# Mutating a minibinder against an SRPBCC family protein

An arginine on a helix stands out among the many aromatic and aliphatic residues of this site, because its flat, charged tip can donate several hydrogen bonds at once. It belongs to the target, an SRPBCC family protein from Thermoleophilia, which is paired here with an 80-residue minibinder.

Target sequence: MLGFSVLERSVTLDAPIDEVFRFHLDTRNAPLISPGNNEFVEIAGDFPVHLGSFVRLRVRQKPMPFAQTWVVRIADLEEPTLVTDVAERSPFAYWRHEHHFASDAAGGTVMTDHLEYRLPLGPLGVLADRLLVRHMLDRIFTERHRRTREHFATAP

Starting binder sequence: DLELTDDQMIALLRVAIRQMRRNGGDDPDVRRRVAYLERLLRDVARAPDRRERSRLLRGFFDNPRNFRELAQAIFSPAPF

Backbone model:
Amino acid sequence: MLGFSVLERSVTLDAPIDEVFRFHLDTRNAPLISPGNNEFVEIAGDFPVHLGSFVRLRVRQKPMPFAQTWVVRIADLEEPTLVTDVAERSPFAYWRHEHHFASDAAGGTVMTDHLEYRLPLGPLGVLADRLLVRHMLDRIFTERHRRTREHFATAP
Amino acid sequence: DLELTDDQMIALLRVAIRQMRRNGGDDPDVRRRVAYLERLLRDVARAPDRRERSRLLRGFFDNPRNFRELAQAIFSPAPF
């Protein structure tokens, strides 16, 4: 049985849970919160997403010379607390990304990203994850949380 | 201190080539970069001794830009 790596990060957002949840149902919002070196060449799907929706994305991470294709399926959707995307096509052999949302006492939202992933190529993929990919993913989610906080801090 | 062995460096180059091919399709820039990495691996395989093999690998890996681009080739940022 093949294992997977787990990354989990939380952020507190100054916005009501319904607003944060709805923001995440429209993948066209991804450029607003993604690291600045990401170019979204294509975002295709029916938005807002529903359980079982497919979303196709082509993203180029500068200075990489080409875009990479993602096709994700919405595997869980429980308004307003959970949306999960599972990659049907991606650079990873396995990718399951759960977005958990909970109200806090101040009327804001605690968002938790729970990511399960595995690179392809068996032991070579495990080595690449250990040496490189885990650290890159950690930095990417940290930056996404910073941008998400900023997005909601400037919203009316 | 994180020191990569020659075998680990070769393994990372191979993963990057496979990922670029999986994800880059027929893009001419992808093919050019894959060809470069494949040429590096061929030079490494043809090296007359261990010293020359290590020199070739270190020449690539000691450049932080090459290392960063290799990591990006193996991994694409999550869109969500």
């Amino acid at each position: 049985m093949l294992g997977f790596s787990v990354l989990e990060r939380s952020v507190t957002l100054d916005a009501p849970i319904d607003e944060v949840f709805r923001f995440h149902l429209d993948t066209r919002n991804a450029p607003l919160i993604s690291p600045g070196n990401n170019e979204f060449v294509e975002i295709a799907g029916d938005f807002p997403v529903h359980l079982g929706s497919f979303v196709r994305l082509r993203v180029r991470q500068k200075p990489m010379p080409f875009a990479q294709t993602w096709v994700v399926r919405i595997a869980d959707l429980e308004e307003p607390t959970l949306v999960t995307d599972v990659a049907e096509r991606s650079p990873f052999a396995y990718w399951r990304h759960e977005h958990h949302f909970a109200s806090d006492a101040a009327g804001g939202t605690v968002m938790t990203d729970h990511l399960e992933y595995r690179l392809p190529l068996g032991p070579l993929g495990v080595l690449a994850d250990r040496l490189l990919v885990r650290h890159m993913l950690d930095r990417i989610f940290t930056e996404r949380h910073r941008r998400t906080r900023e997005h909601f801090a400037t919203a009316p | 201190d994180l020191e990569l062995t020659d075998d680990q460096m070769i393994a990372l180059l191979r993963v990057a080539i496979r990922q670029m091919r999986r994800n880059g399709g027929d893009d001419p820039d992808v093919r050019r970069r894959v060809a470069y990495l494949e040429r590096l691996l061929r030079d490494v395989a043809r090296a007359p001794d261990r010293r020359e093999r290590s020199r070739l690998l270190r020449g690539f890996f000691d450049n932080p830009r090459n290392f960063r681009e290799l990591a990006q080739a193996i991994f694409s940022p999550a869109p969500f």

That arginine is target R144. Every structure and every effect on binding described here is computed, not measured. Each round mutates the baseline, meaning the best binder so far, and mutations always refer to binder residues.

Round 1. Introduced into the binder, N23L/F67R/E69T/P77V improves the predicted affinity. The starting design cannot be placed reliably on the target, but this variant can. V77 packs against target F92, W95, L137 and I140, and its backbone hydrogen-bonds to N38 and Q61, perhaps helped by an amide hydrogen that proline lacks. L23 meets target F66 and Q68, R67 lies against target L131 and L132, and T69 grazes target M64. All four enter the baseline, with their separate contributions unknown.

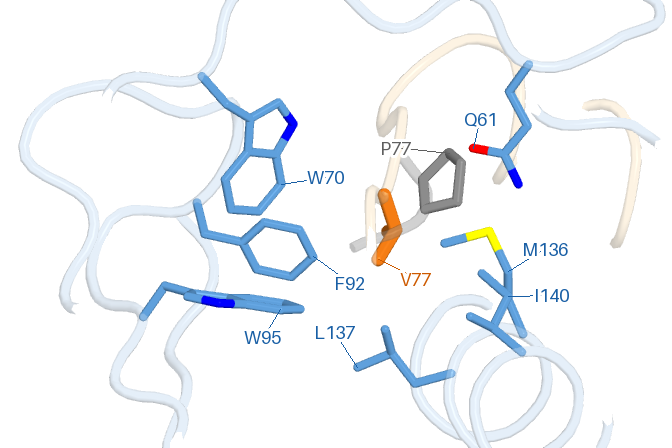
P77V near target Q61, F92, W95, L137 and I140, with the old side chain gray, the new one orange and target residues blue. In every panel, a dashed line is a polar contact in that particular model; the text follows the consensus of the predictions, so the two can differ.

Round 2. For R68D/F80I, the computed verdict on binding is favorable. Binder R68 sits close to the like charge of target R139, whereas D68 forms a salt bridge with it. At position 80, isoleucine trades target L57 and W70 for D85, keeping T27 and the backbone hydrogen bonds to H99 and R144. Turning repulsion into attraction is a plausible explanation, though neither mutation is tested alone. Both are kept.

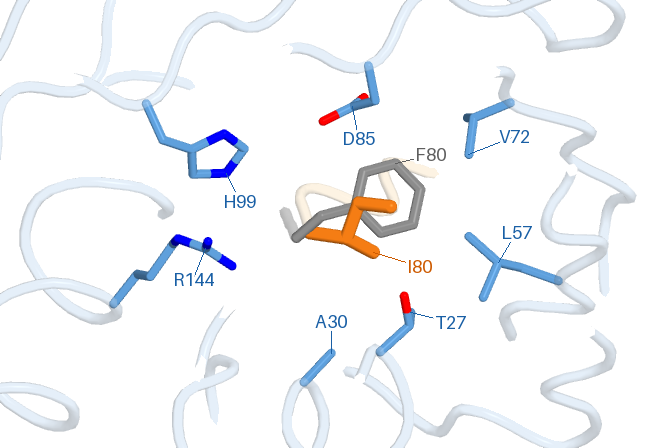
F80I among target T27, L57, D85, H99 and R144.

Round 3. The change is P79A, and the modelled hold on the target is tighter. Alanine still contacts target F141 and R144, while giving up I140 and a backbone hydrogen bond to R144. Nearby, binder S76 gains packing and a hydrogen bond with target V59, and the backbone of binder I74 bonds to target Q68. Removing the proline ring probably lets the tail settle better. A79 joins the baseline.

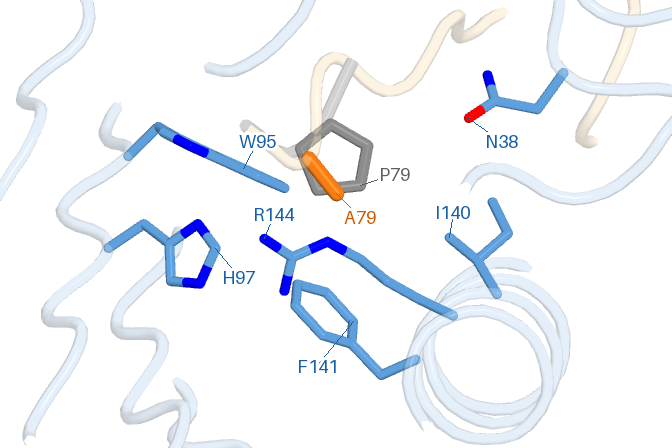
P79A beside target I140, F141 and R144.

Round 4. In the computational screen, L70S/I80L is predicted to weaken binding greatly. In the baseline, L70 only brushes target L132, while I80 nestles among target T27, A30, F40 and D85. The variant has no dependable bound arrangement. Serine may destabilize the binder's fourth helix, or leucine may fit the pocket poorly, but the two cannot be separated. Neither is retained.

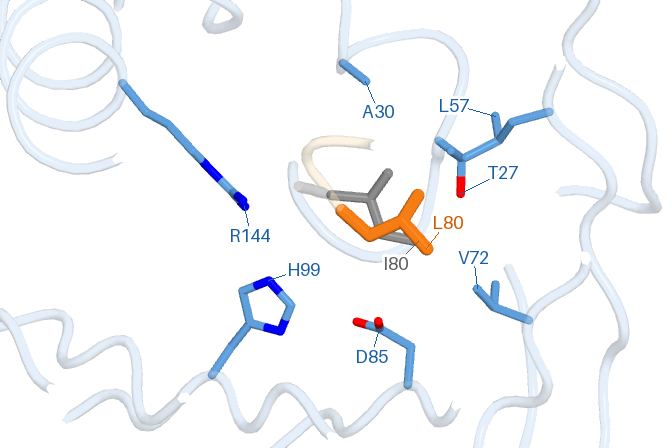
I80L with target T27, A30, D85, H99 and R144.

Round 5. With V77A introduced, the predicted affinity falls sharply. Alanine keeps target F92 and picks up M136, but loses W95, L137, I140 and the backbone hydrogen bond to N38. A lone methyl group seems too small to fill this hydrophobic pocket, and valine stays.

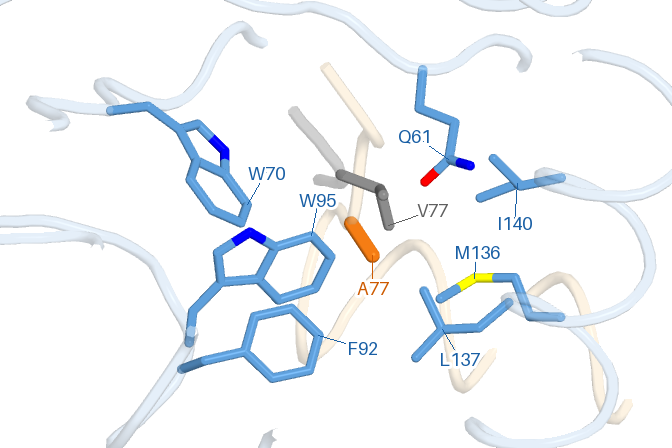
V77A amid target F92, W95, M136, L137 and I140.

Round 6. Should S76G be adopted, the target is expected to be held far more weakly. Serine hydrogen-bonds to the backbone of target V59 and to W70, and packs against V59 and Q68. Glycine retains only a backbone bond to target W70. Lost polar contacts and a floppier tail could both contribute. The baseline is unchanged.

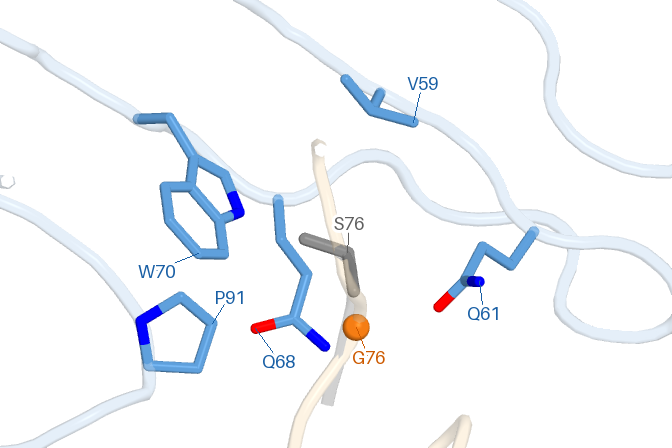
S76G next to target V59, Q68 and W70.

Round 7. Placed in the binder, V77L severely compromises the computed affinity. Leucine touches target F92, V133 and M136 but, like alanine, loses W95, L137, I140 and the bond to N38. Since both a smaller and a larger aliphatic side chain do badly, the pocket appears to select for shape as well as hydrophobicity. V77 remains.

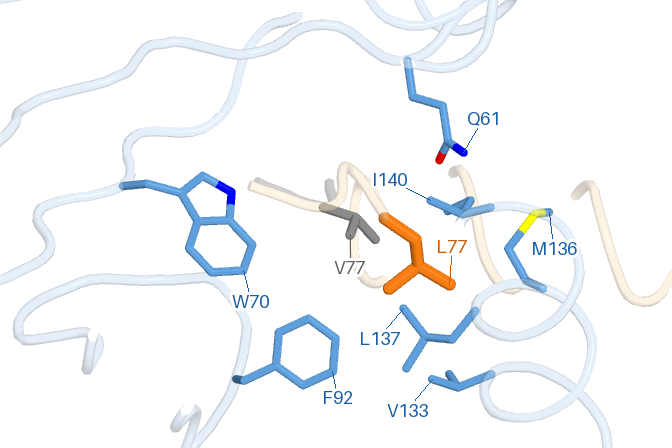
V77L among target F92, V133, M136, L137 and I140.

Round 8. For Q72L, the predicted binding verdict is strongly unfavorable. Leucine keeps glutamine's contact with target Q61 and adds M136. However, binder A73 leaves target M64, binder I74 loses its bond to target Q68, and binder F75 leaves target F92. The new contact may come at the price of displacing the neighboring segment. The mutation is dropped.

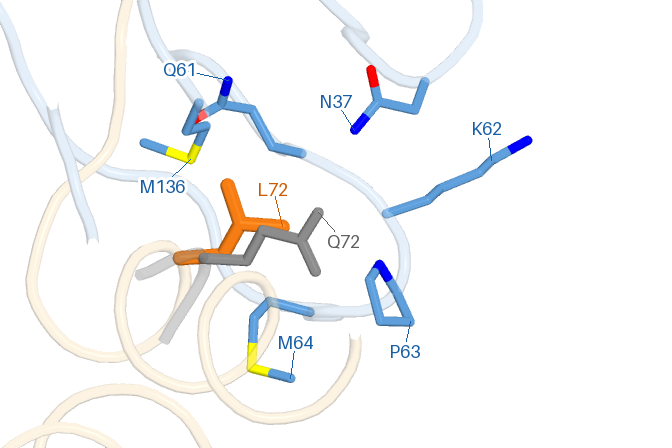
Q72L near target Q61, M64 and M136.

Round 9. The change is L4W/D27E/A73I/I80V, and the modelled grip is much looser. W4 adds target R130, while E27 and I73 stay on target P65 and M64, respectively. V80 keeps its backbone bonds but exchanges target A30, F40 and D85 for L57. Binder M20 also comes off target M64 and F66. No single mutation can be blamed, and none is carried forward.

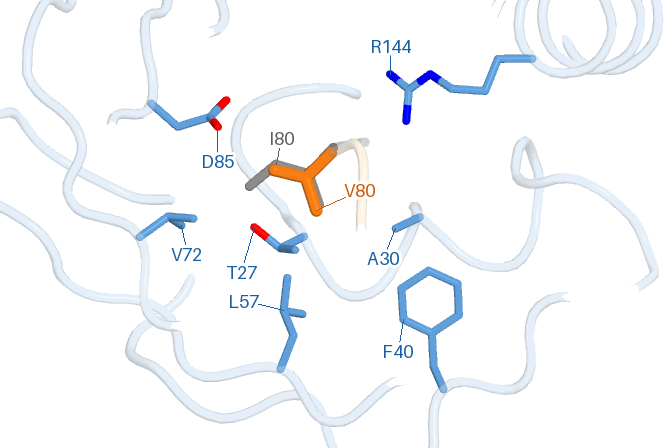
I80V with target T27, A30, F40, L57 and D85.

Round 10. The screen predicts that F61H/A73F weakens binding substantially. H61 loses phenylalanine's contact with target L131, while F73 reaches target P65 in addition to M64. Binder Q8 and L12 shift from target L127 and L124 onto L131, which suggests that the first helix is repositioned. Either mutation could be responsible, and both are discarded.

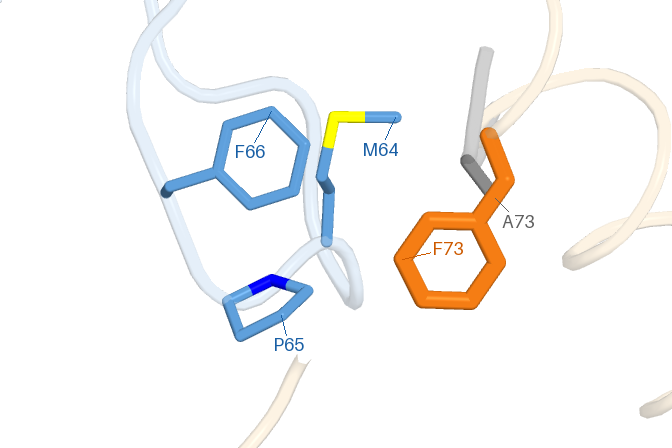
A73F beside target M64, P65 and F66.

Round 11. With L70F in place, the computed affinity drops steeply. Leucine makes only glancing contact with target L132, and the variant cannot be positioned with confidence, so the contacts do not explain the loss. Position 70 may matter mainly to the binder's own packing, which would also fit the L70S variant. Leucine is kept.

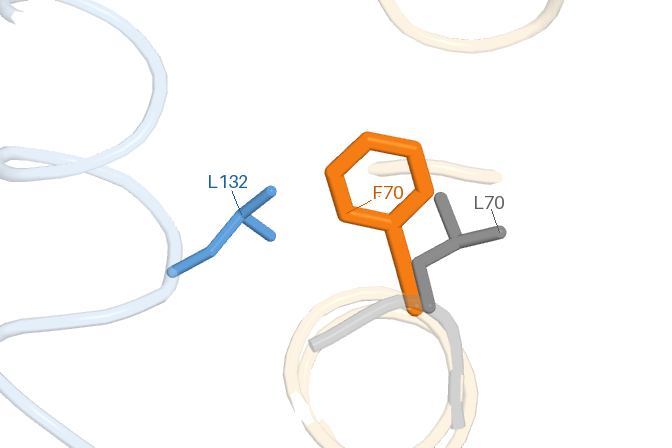
L70F and target L132.

Round 12. Should D68E be adopted, the target is predicted to be held about as tightly. Glutamate preserves the salt bridge to target R139, and binder Q72 gains a hydrogen bond to the backbone of target K62. Negative charge seems to matter more here than side-chain length. With no clear gain, the baseline keeps D68.

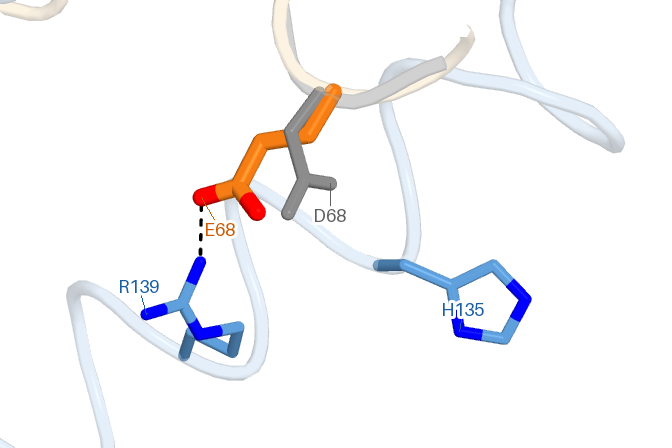
D68E near target H135 and R139.

Round 13. Introduced together, L4W/V77F gives a predicted affinity that is badly compromised. W4 keeps target L127 and L131, and F77 keeps all of valine's partners while also packing against target Q61. Yet binder S76 loses its packing and hydrogen bond with target V59. The ring may push the adjacent backbone out of place, though W4 could share the blame. Both are set aside.

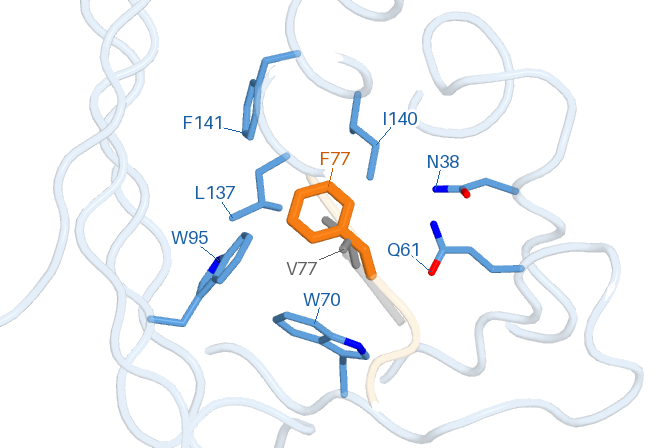
V77F among target N38, Q61, W95, L137 and I140.

Round 14. For L23F/S76K, the modelled verdict is heavily unfavorable. In the baseline, L23 rests on target F66 and Q68, and S76 bonds to target V59 and W70. No trustworthy complex emerges for the variant. Lysine is probably too long for serine's place, although the effect of F23 is unresolved. The baseline stands.

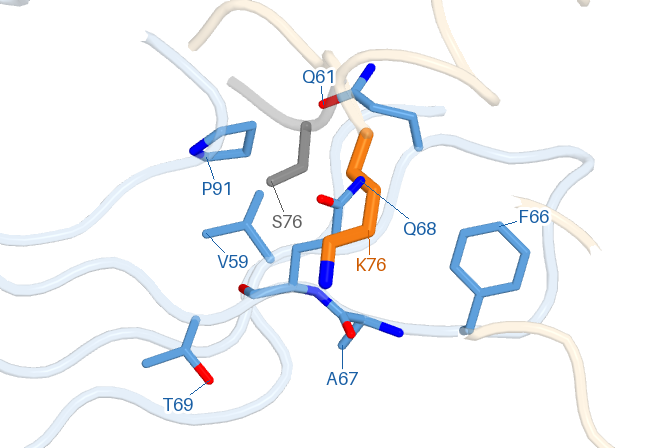
S76K, with the variant laid onto the earlier design's pose, near target V59, Q61, F66 and Q68.

Round 15. The change is L12Y/I74V, and the expected hold is far looser. Beforehand, L12 packs against target L124 and the backbone of I74 bonds to target Q68; afterward, the binder's placement is uncertain. A bulky, partly polar tyrosine may suit this leucine-rich patch poorly, or valine may disturb the fourth helix. Neither is adopted.

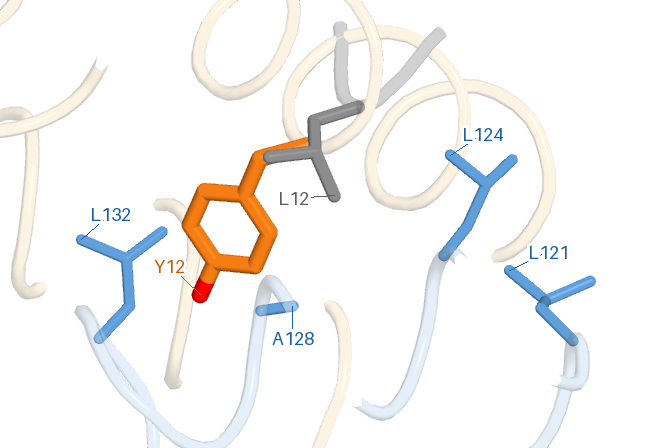
L12Y facing target L121, L124, A128 and L132.

Round 16. In the screen, E3D/L4A is predicted to strengthen binding. E3 has no lasting target contact, whereas D3 makes a backbone hydrogen bond to target R130. A4 keeps target L127 but releases L131, and binder L12 gains target L127. A smaller side chain may let the amino terminus settle closer to this helix, but the credit belongs to the pair, which enters the baseline.

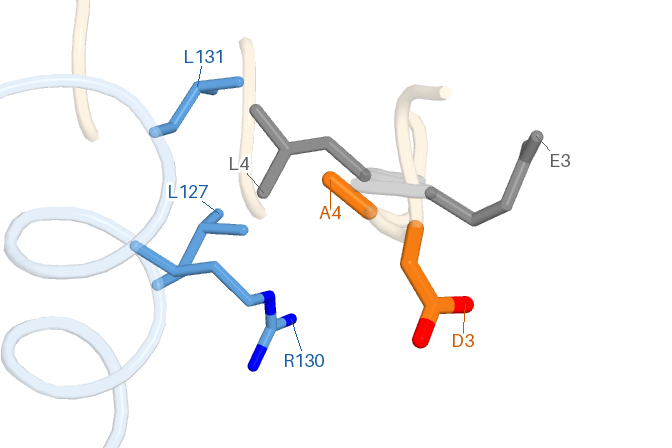
E3D/L4A beside target L127, R130 and L131.

Round 17. With S76G introduced into this newer baseline, the predicted affinity falls. Serine's hydrogen bonds to target V59 and W70 vanish, and glycine merely skims Q61, Q68 and P91. Binder D68 and Q72 gain contact with target M136, apparently without making up the loss. The penalty is milder than in round 6, but serine again stays.

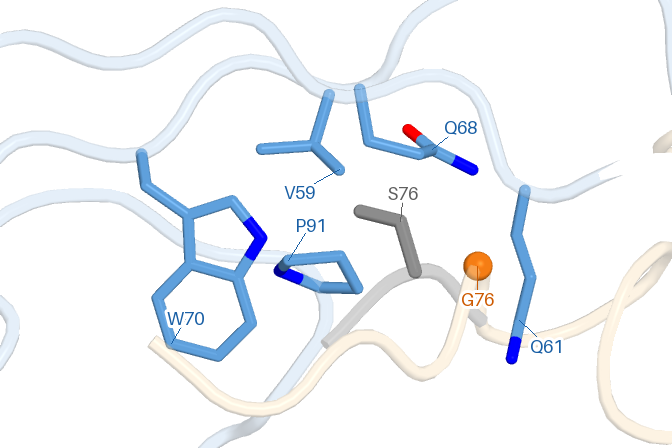
S76G with target V59, Q61, Q68, W70 and P91.

Round 18. Should R33Y/S76G be adopted, the target is expected to be held much more weakly. Glycine again forfeits serine's hydrogen bonds, and Y33 fails to maintain arginine's packing against target M64. The result is worse than for S76G alone on the same baseline, suggesting that tyrosine adds a cost of its own. Neither mutation is kept.

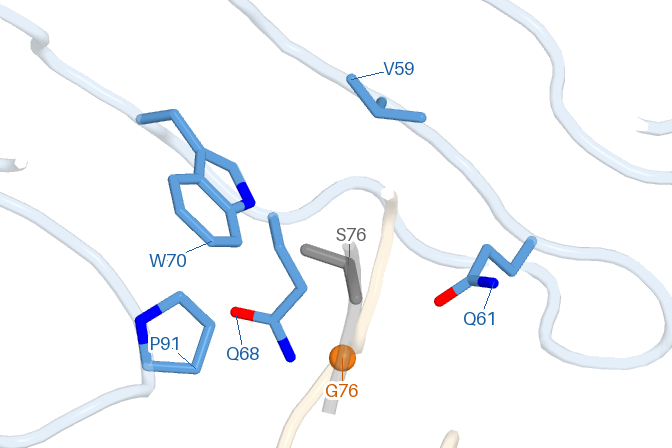
S76G near target V59, Q68, W70 and P91.

Round 19. Built into the binder, D29E/S76G compromises the modelled affinity. Either acid at position 29 scarcely reaches target P63, while G76 once more lacks the bonds to target V59 and W70. The outcome resembles round 17, so D29E appears to offer no rescue, and the baseline is unchanged.

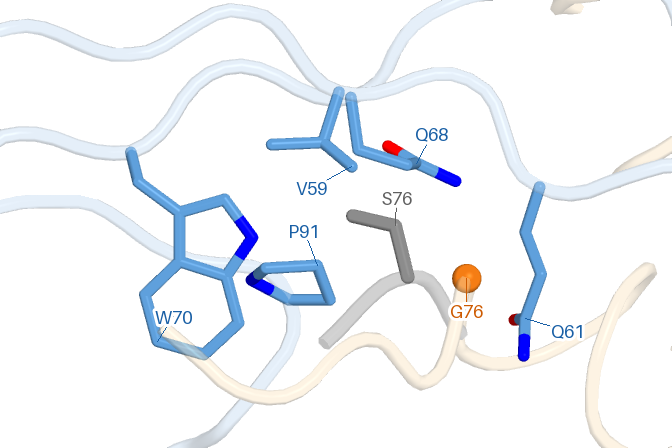
S76G alongside target V59, Q61, Q68 and W70.

The best design overall is the baseline from round 16. It carries E3D/L4A/N23L/F67R/R68D/E69T/P77V/P79A/F80I, has a confidently modelled interface, and is predicted to bind far better than the start.

Final binder sequence: DLDATDDQMIALLRVAIRQMRRLGGDDPDVRRRVAYLERLLRDVARAPDRRERSRLLRGFFDNPRNRDTLAQAIFSVAAI

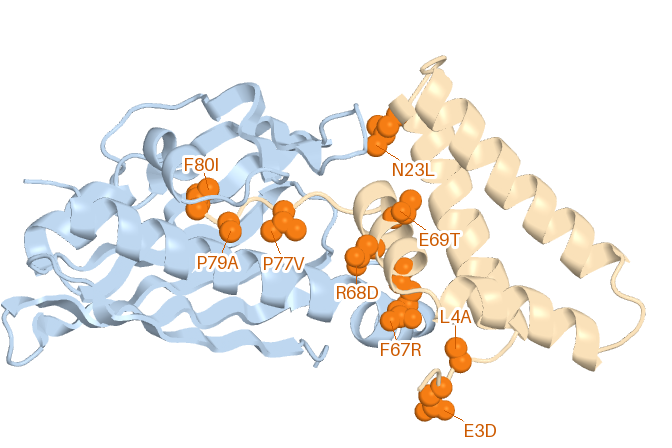
The whole final complex, with the target pale blue, the binder pale orange and side chains that differ from the start as orange spheres.

The predictions favor a binder whose carboxy-terminal tail combines hydrogen bonding with closely fitted side chains. Single mutations give the clearest guidance: a small hydroxyl-bearing serine at 76 for target V59 and W70, a compact valine at 77 for target F92, W95, L137 and I140, and alanine over proline at 79. In the best design, binder F75 adds hydrophobic packing, and I80 ends the tail with backbone bonds to target H99 and R144, although isoleucine is never tested in isolation.

In the fourth helix, the predictions favor an acid at 68 opposite target R139, leucine at 70 and glutamine at 72. Elsewhere, binder M20 and L23 cover target F66, while the D3/A4 pair and L12 suit the target helix bearing L124, L127 and R130. The predictions argue against glycine at 76, either shrinking or enlarging V77, phenylalanine at 70, leucine at 72 and probably positive charge at 68. Above all, they disfavor gaining a hydrophobic contact at the expense of the hydrogen bonds in and just before the tail.